Engineer: The target is homoarginine-6-hydroxylase 2-ODD-C23.2 from Arabidopsis thaliana.

Target sequence: MVIYHRKVVFTYVRAKRFYHFLNIEMVTDFKSLLPVIDISPLLAKCDDFDMAEDAGVVEVVGKLDRACRDVGFFYVIGHGISDDLINKVKEMTHQFFELPYEEKLKIKITPTAGYRGYQRIGVNFTSGKQDMHEAIDCYREFKQGKHGDIGKVLEGPNQWPGNPQEYKDLMEKYIKLCTDLSRNILRGISLALGGSPYEFEGKMLRDPFWVMRIIGYPGVNQENVIGCGAHTDYGLLTLINQDDDKTALQVKNVDGDWIPAIPIPGSFICNIGDMLTILSNGVYQSTLHKVINNSPKYRVCVAFFYETNFEAEVEPLDIFKEKHPRKETSQVAKRVVYGQHLINKVLTTFANLVENS

Starting minibinder: SEELIKQAEWLLLEVKYLLFEARMLMEQGDLEEARRLLQEATELINKAQEIVDRALKLNPDSEEAKRLLEEVKKLIDRLEQLLEEIKN

Analyst: Nothing here is measured in a lab; every structure and outcome is a computed prediction.

Engineer: What do L19I and M24L do in the first trial?

Analyst: They are predicted to be harmless but bring no gain, so the starting design remains the incumbent. On the binder's first helix, Ile19 rests against target Phe49 as leucine does, and position 24 has no steady contact either way. Binder Leu75 picks up Phe49, while binder Arg78 loses its salt bridge to target Asp50.

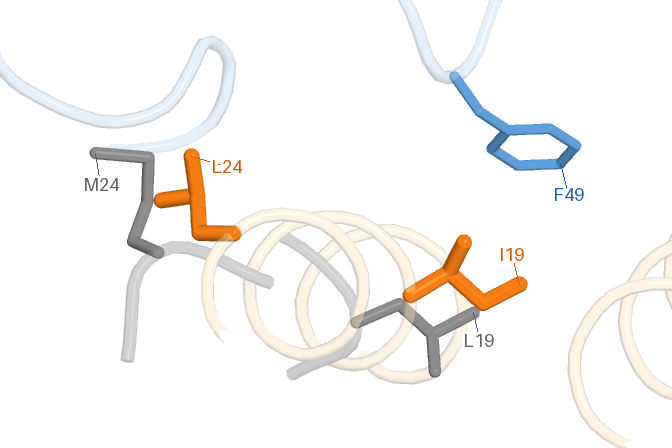
L19I and M24L with target Phe49, showing old side chains in gray, new ones in orange and the target residue in blue. Here and below, any dashes link polar atoms that lie close in one sampled model; the description keeps to bonds found in a majority of the models.

Engineer: And L19I with K74R?

Analyst: The modelled interaction is about the same, and neither edit is kept. Ile19 only grazes target Phe49 here. Position 74, on the binder's third helix, finds no steady partner as lysine or arginine.

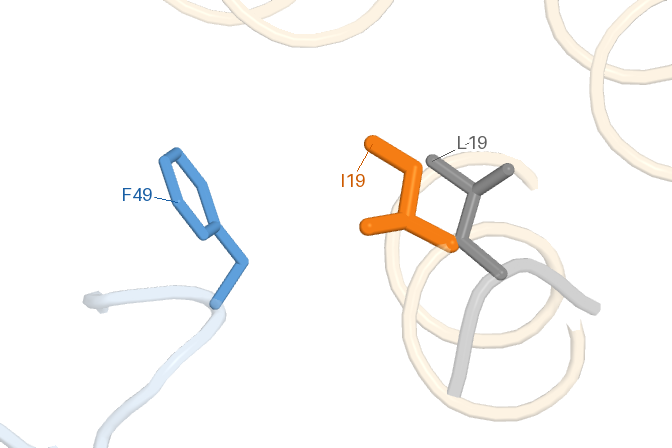
L19I beside target Phe49.

Engineer: What about F20L?

Analyst: It is predicted to impair binding severely and is dropped. Binder Phe20, on the first helix, lies against Ser196 and Pro197 in a target loop. With leucine, the binder can no longer be placed reliably. Aromatic rings stack well on proline, so the smaller, branched side chain probably lacks the flat face this spot needs.

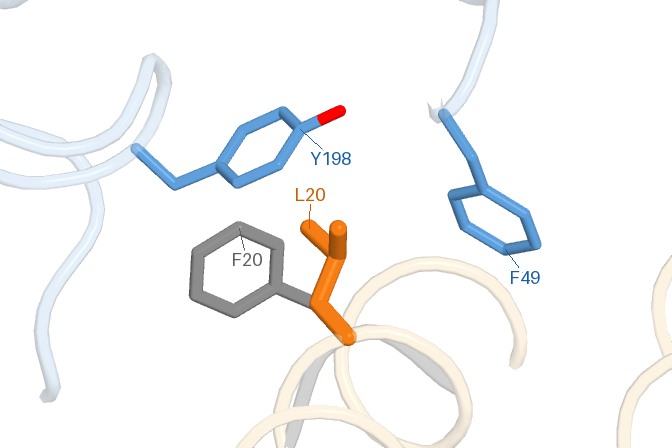
F20L with target Phe49 and Tyr198, the old binder overlaid on the new pose.

Engineer: How does L19I fare with R67Y?

Analyst: The pair is computed to be neutral, so the incumbent stands. Binder position 19 loses its hold on target Phe49 at no apparent cost. Neither arginine nor tyrosine at position 67, on the third helix, steadily touches the target.

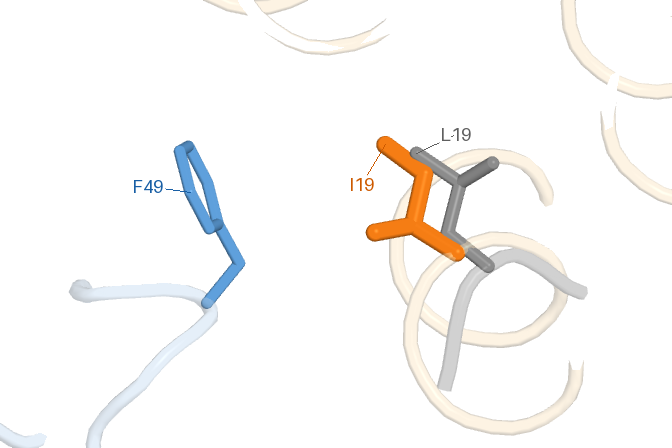
L19I and target Phe49.

Engineer: And L19I together with F20L?

Analyst: That is computed to be strongly unfavorable, and both are discarded. The incumbent's contacts with target Phe49, Ser196 and Pro197 give way to an uncertain pose. F20L is the likely cause, since it does this alone, whereas the earlier pairs containing L19I are tolerated.

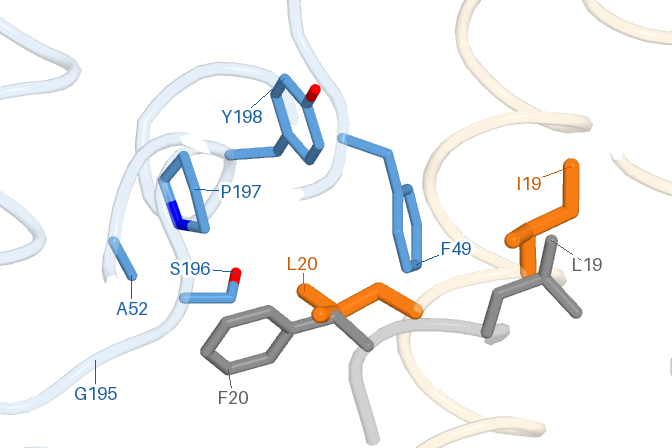
F20L and L19I with target Phe49, Ala52 and Gly195 through Tyr198.

Engineer: What does L19M do?

Analyst: It is predicted to improve binding, and this design becomes the incumbent. Binder Met19 leans on target Phe49, just as leucine does, so the contacts alone don't explain the gain. Methionine's flexible chain and polarizable sulfur may fit the ring better in this setting.

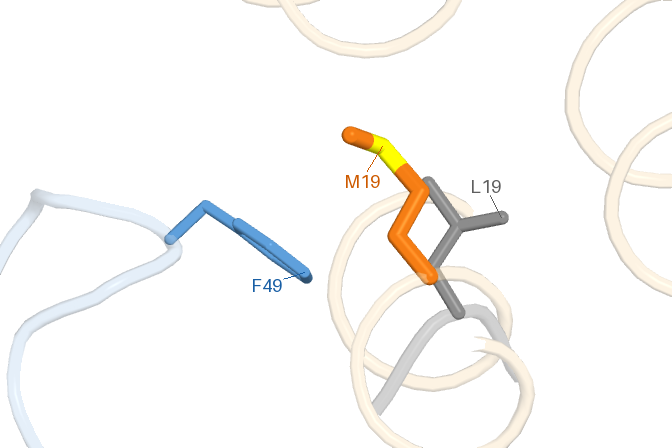
L19M next to target Phe49.

Engineer: From there, what about K6R and M19I?

Analyst: The modelled interaction gets weaker, so neither is adopted. In the incumbent, binder Lys6 on the first helix forms a salt bridge with target Asp207, though it sits near target Arg140. Arg6 loses that bridge and lies near the positive charges of both Arg140 and target Lys146. Meanwhile binder Ile19, Arg23 and Leu82 come off target Phe49, and binder Leu75 meets it. Repulsion or lost packing could be responsible.

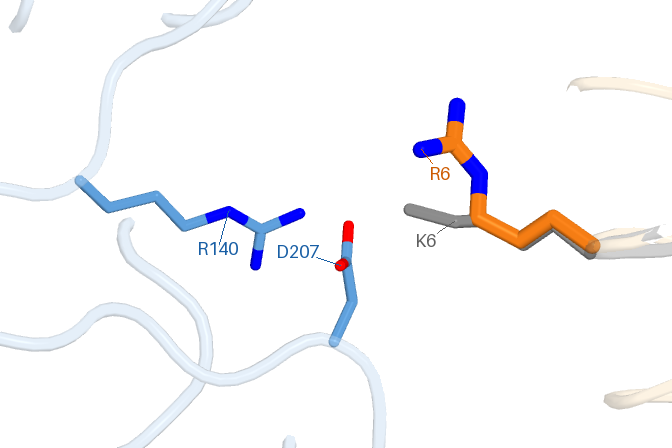
K6R with target Arg140 and Asp207.

Engineer: What happens with K16R, E21Y and L75A?

Analyst: Together they are computed to be highly favorable, giving a new incumbent. On the binder's first helix, Lys16 touches target Tyr198 but sits near the like charge of target Arg187. Arg16 keeps Tyr198, adds target Phe49 and hydrogen-bonds to the backbone of target Asp47.

On the same helix, Glu21 has no steady partner, whereas Tyr21 nestles against target Ser196 and Ile319 and hydrogen-bonds to the Ser196 backbone and target Glu199. On the third helix, Ala75 gains contact with Phe49. Binder Tyr17 leaves Ser196, and binder Arg23 and Leu82 leave Phe49. Tyrosine's ring and hydroxyl seem suited to its partly nonpolar, partly polar patch, but this trial cannot apportion the credit.

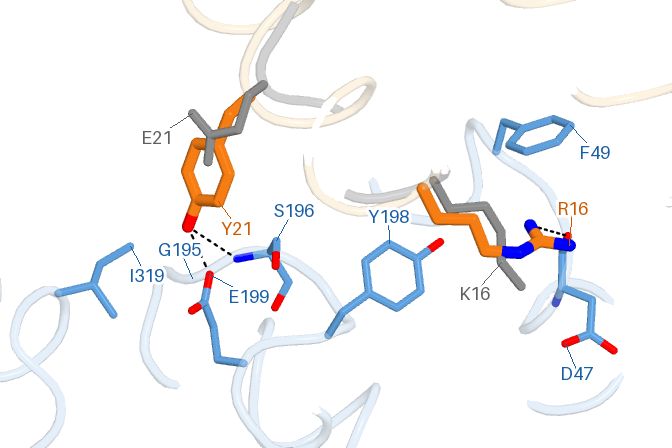
K16R and E21Y with target Asp47, Phe49, Ser196, Tyr198, Glu199 and Ile319.

Engineer: How about Y17R?

Analyst: It is predicted to be harmless, without enough benefit to be kept. This first-helix position trades contact with target Tyr198 for packing and a salt bridge with target Glu199. Binder Phe20 gains target Ala52, Leu191 and Gly195, but binder Trp10 loses target Asp207, and binder Arg23 loses its bridge to target Asp50. The changes may cancel.

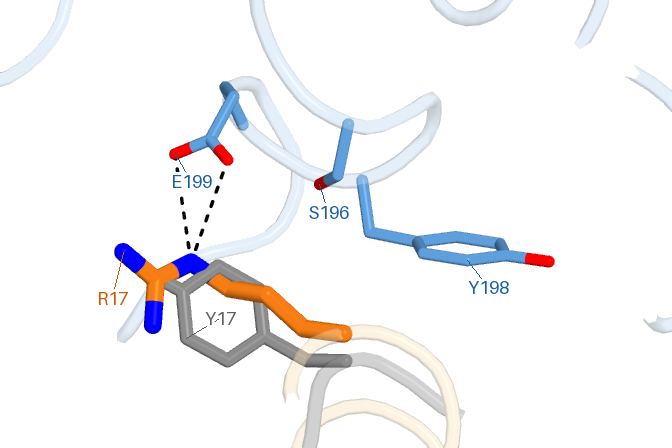
Y17R with target Ser196, Tyr198 and Glu199.

Engineer: And M19I, Y21E and A75L?

Analyst: These are predicted to be very harmful, so the incumbent stays. Binder Tyr21's packing and hydrogen bonds vanish, leaving Glu21 near the negative charge of target Glu199. Binder Ile19 loses target Phe49, while position 75 touches it either way. New contacts from binder Tyr17 to target Ser196 and binder Lys74 to Phe49 don't compensate. Y21E is a plausible main cause, though it isn't isolated.

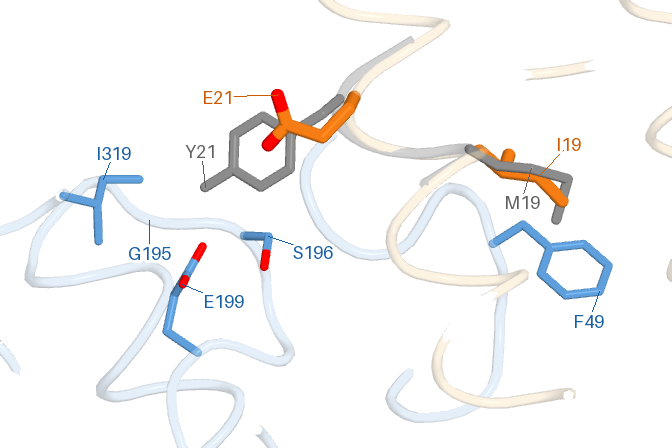
Y21E and M19I with target Phe49, Ser196, Glu199 and Ile319.

Engineer: What does R16K do alone?

Analyst: Predicted binding hardly moves, and Arg16 is retained. Binder Lys16 makes the same backbone hydrogen bond to target Asp47 and lies against target Phe49 and Tyr198. Either long, positive side chain serves, suggesting that the earlier large gain owes more to E21Y, L75A or both.

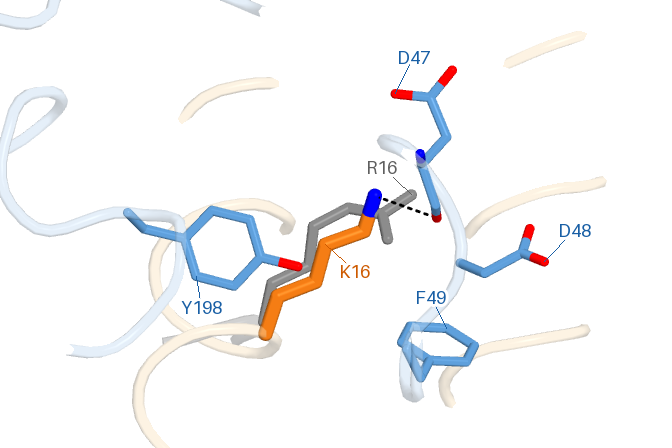
R16K with target Asp47, Asp48, Phe49 and Tyr198.

Engineer: What about E14D?

Analyst: The modelled interaction gets stronger, and the edit joins the incumbent. Glu14, on the binder's first helix, has no steady contact, but Asp14 forms a salt bridge with target Arg206. The charge is unchanged, so the shorter side chain probably positions it better. Binder Lys74 also settles against target Phe49.

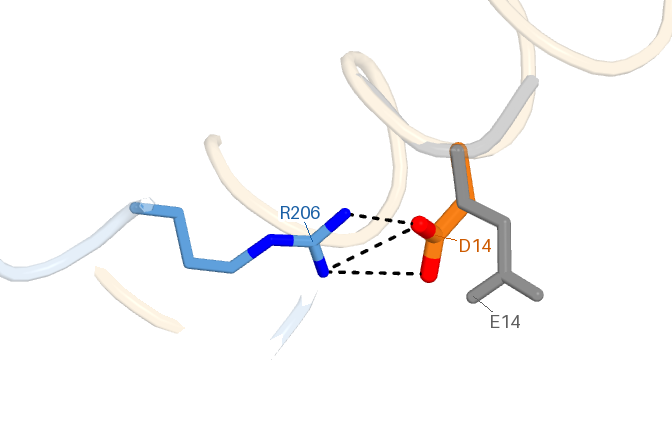
E14D beside target Arg206.

Engineer: How do E9D, R16K and M19I fare?

Analyst: They are computed to be neutral and are not carried forward. Position 9, on the binder's first helix, has no steady partner with either acid. Binder Lys16 keeps target Phe49 and Tyr198, but loses the hydrogen bond to target Asp47 and sits near target Arg187. Binder Ile19 stays on Phe49, while binder Lys74 leaves it.

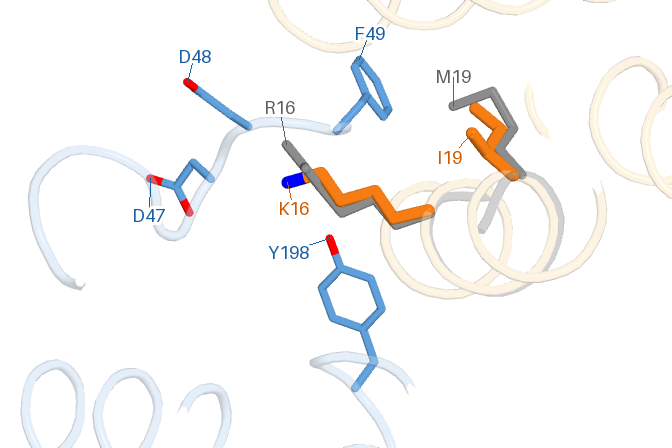
R16K and M19I with target Asp47, Asp48, Phe49 and Tyr198.

Engineer: And Y17R, now that the binder has Asp14?

Analyst: The modelled interaction again holds level, so Tyr17 stays. Arginine exchanges target Tyr198 for packing and a salt bridge with target Glu199. Binder Trp10 gains a hydrogen bond to the backbone of target Arg206, binder Arg16 gains one to Tyr198, and binder Arg23 leans on target Glu53. However, binder Leu13 loses Tyr198 and Arg206, which may offset those additions.

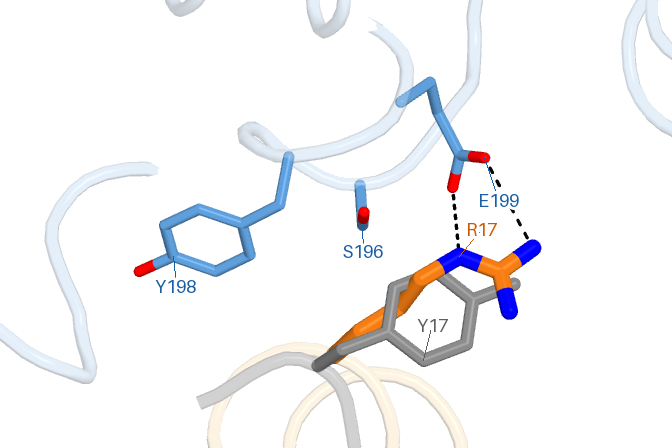
Y17R alongside target Ser196, Tyr198 and Glu199.

Engineer: What about E9D with M19I?

Analyst: The pair is predicted to be harmless but no better, leaving the incumbent unchanged. Binder Asp9 finds no steady partner, and target Phe49 keeps binder position 19 while losing Lys74. Methionine's earlier advantage may depend on its surroundings.

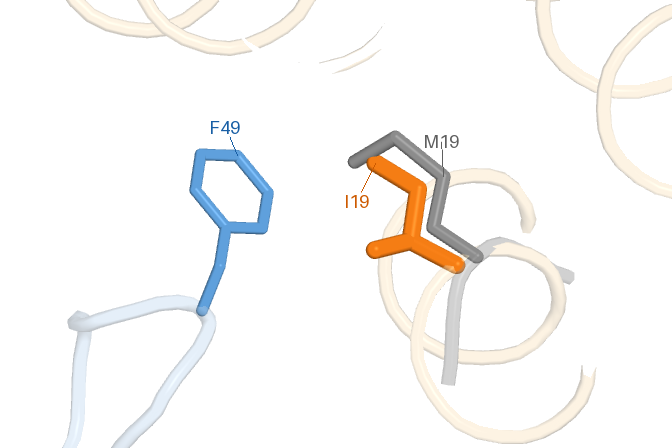
M19I beside target Phe49.

Engineer: Which design is best overall?

Analyst: The one carrying E14D, K16R, L19M, E21Y and L75A, which is predicted to bind far better than the start, with a confidently modelled interface.

Final sequence: SEELIKQAEWLLLDVRYLMFYARMLMEQGDLEEARRLLQEATELINKAQEIVDRALKLNPDSEEAKRLLEEVKKAIDRLEQLLEEIKN

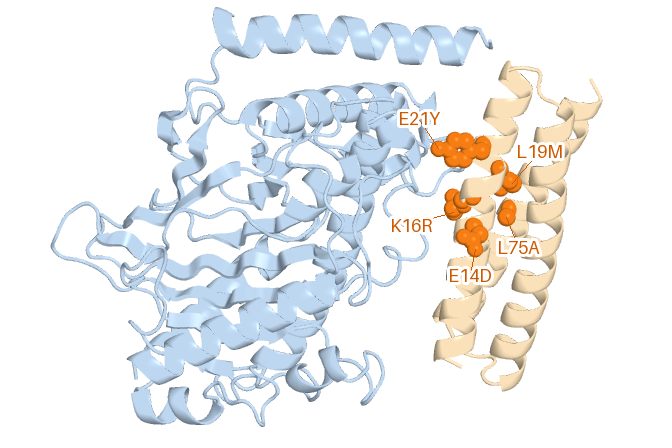
The final complex, with the target pale blue, the binder pale orange and side chains that differ from the start as orange spheres.

Engineer: What does this target want from a binder?

Analyst: The predictions favor a helix presenting aromatic side chains to the target loop around Ser196. Binder Phe20 covers Ser196 and Pro197, while binder Tyr21, never tested alone, adds hydrogen bonds and reaches target Ile319. Binder Trp10 and Leu13 pack around target Arg206, where Asp14 is preferred to glutamate as the acidic partner.

Around target Phe49, they favor binder Met19, with isoleucine tolerated in some settings, and arginine or lysine at binder position 16. The third helix adds Lys74 and Arg78, the latter also pairing with target Asp50. Binder position 17 accepts tyrosine or arginine.

They disfavor leucine at binder position 20. Less certainly, because those edits come in combinations, they disfavor glutamate at 21 near target Glu199 and arginine at 6 near target Arg140 and Lys146.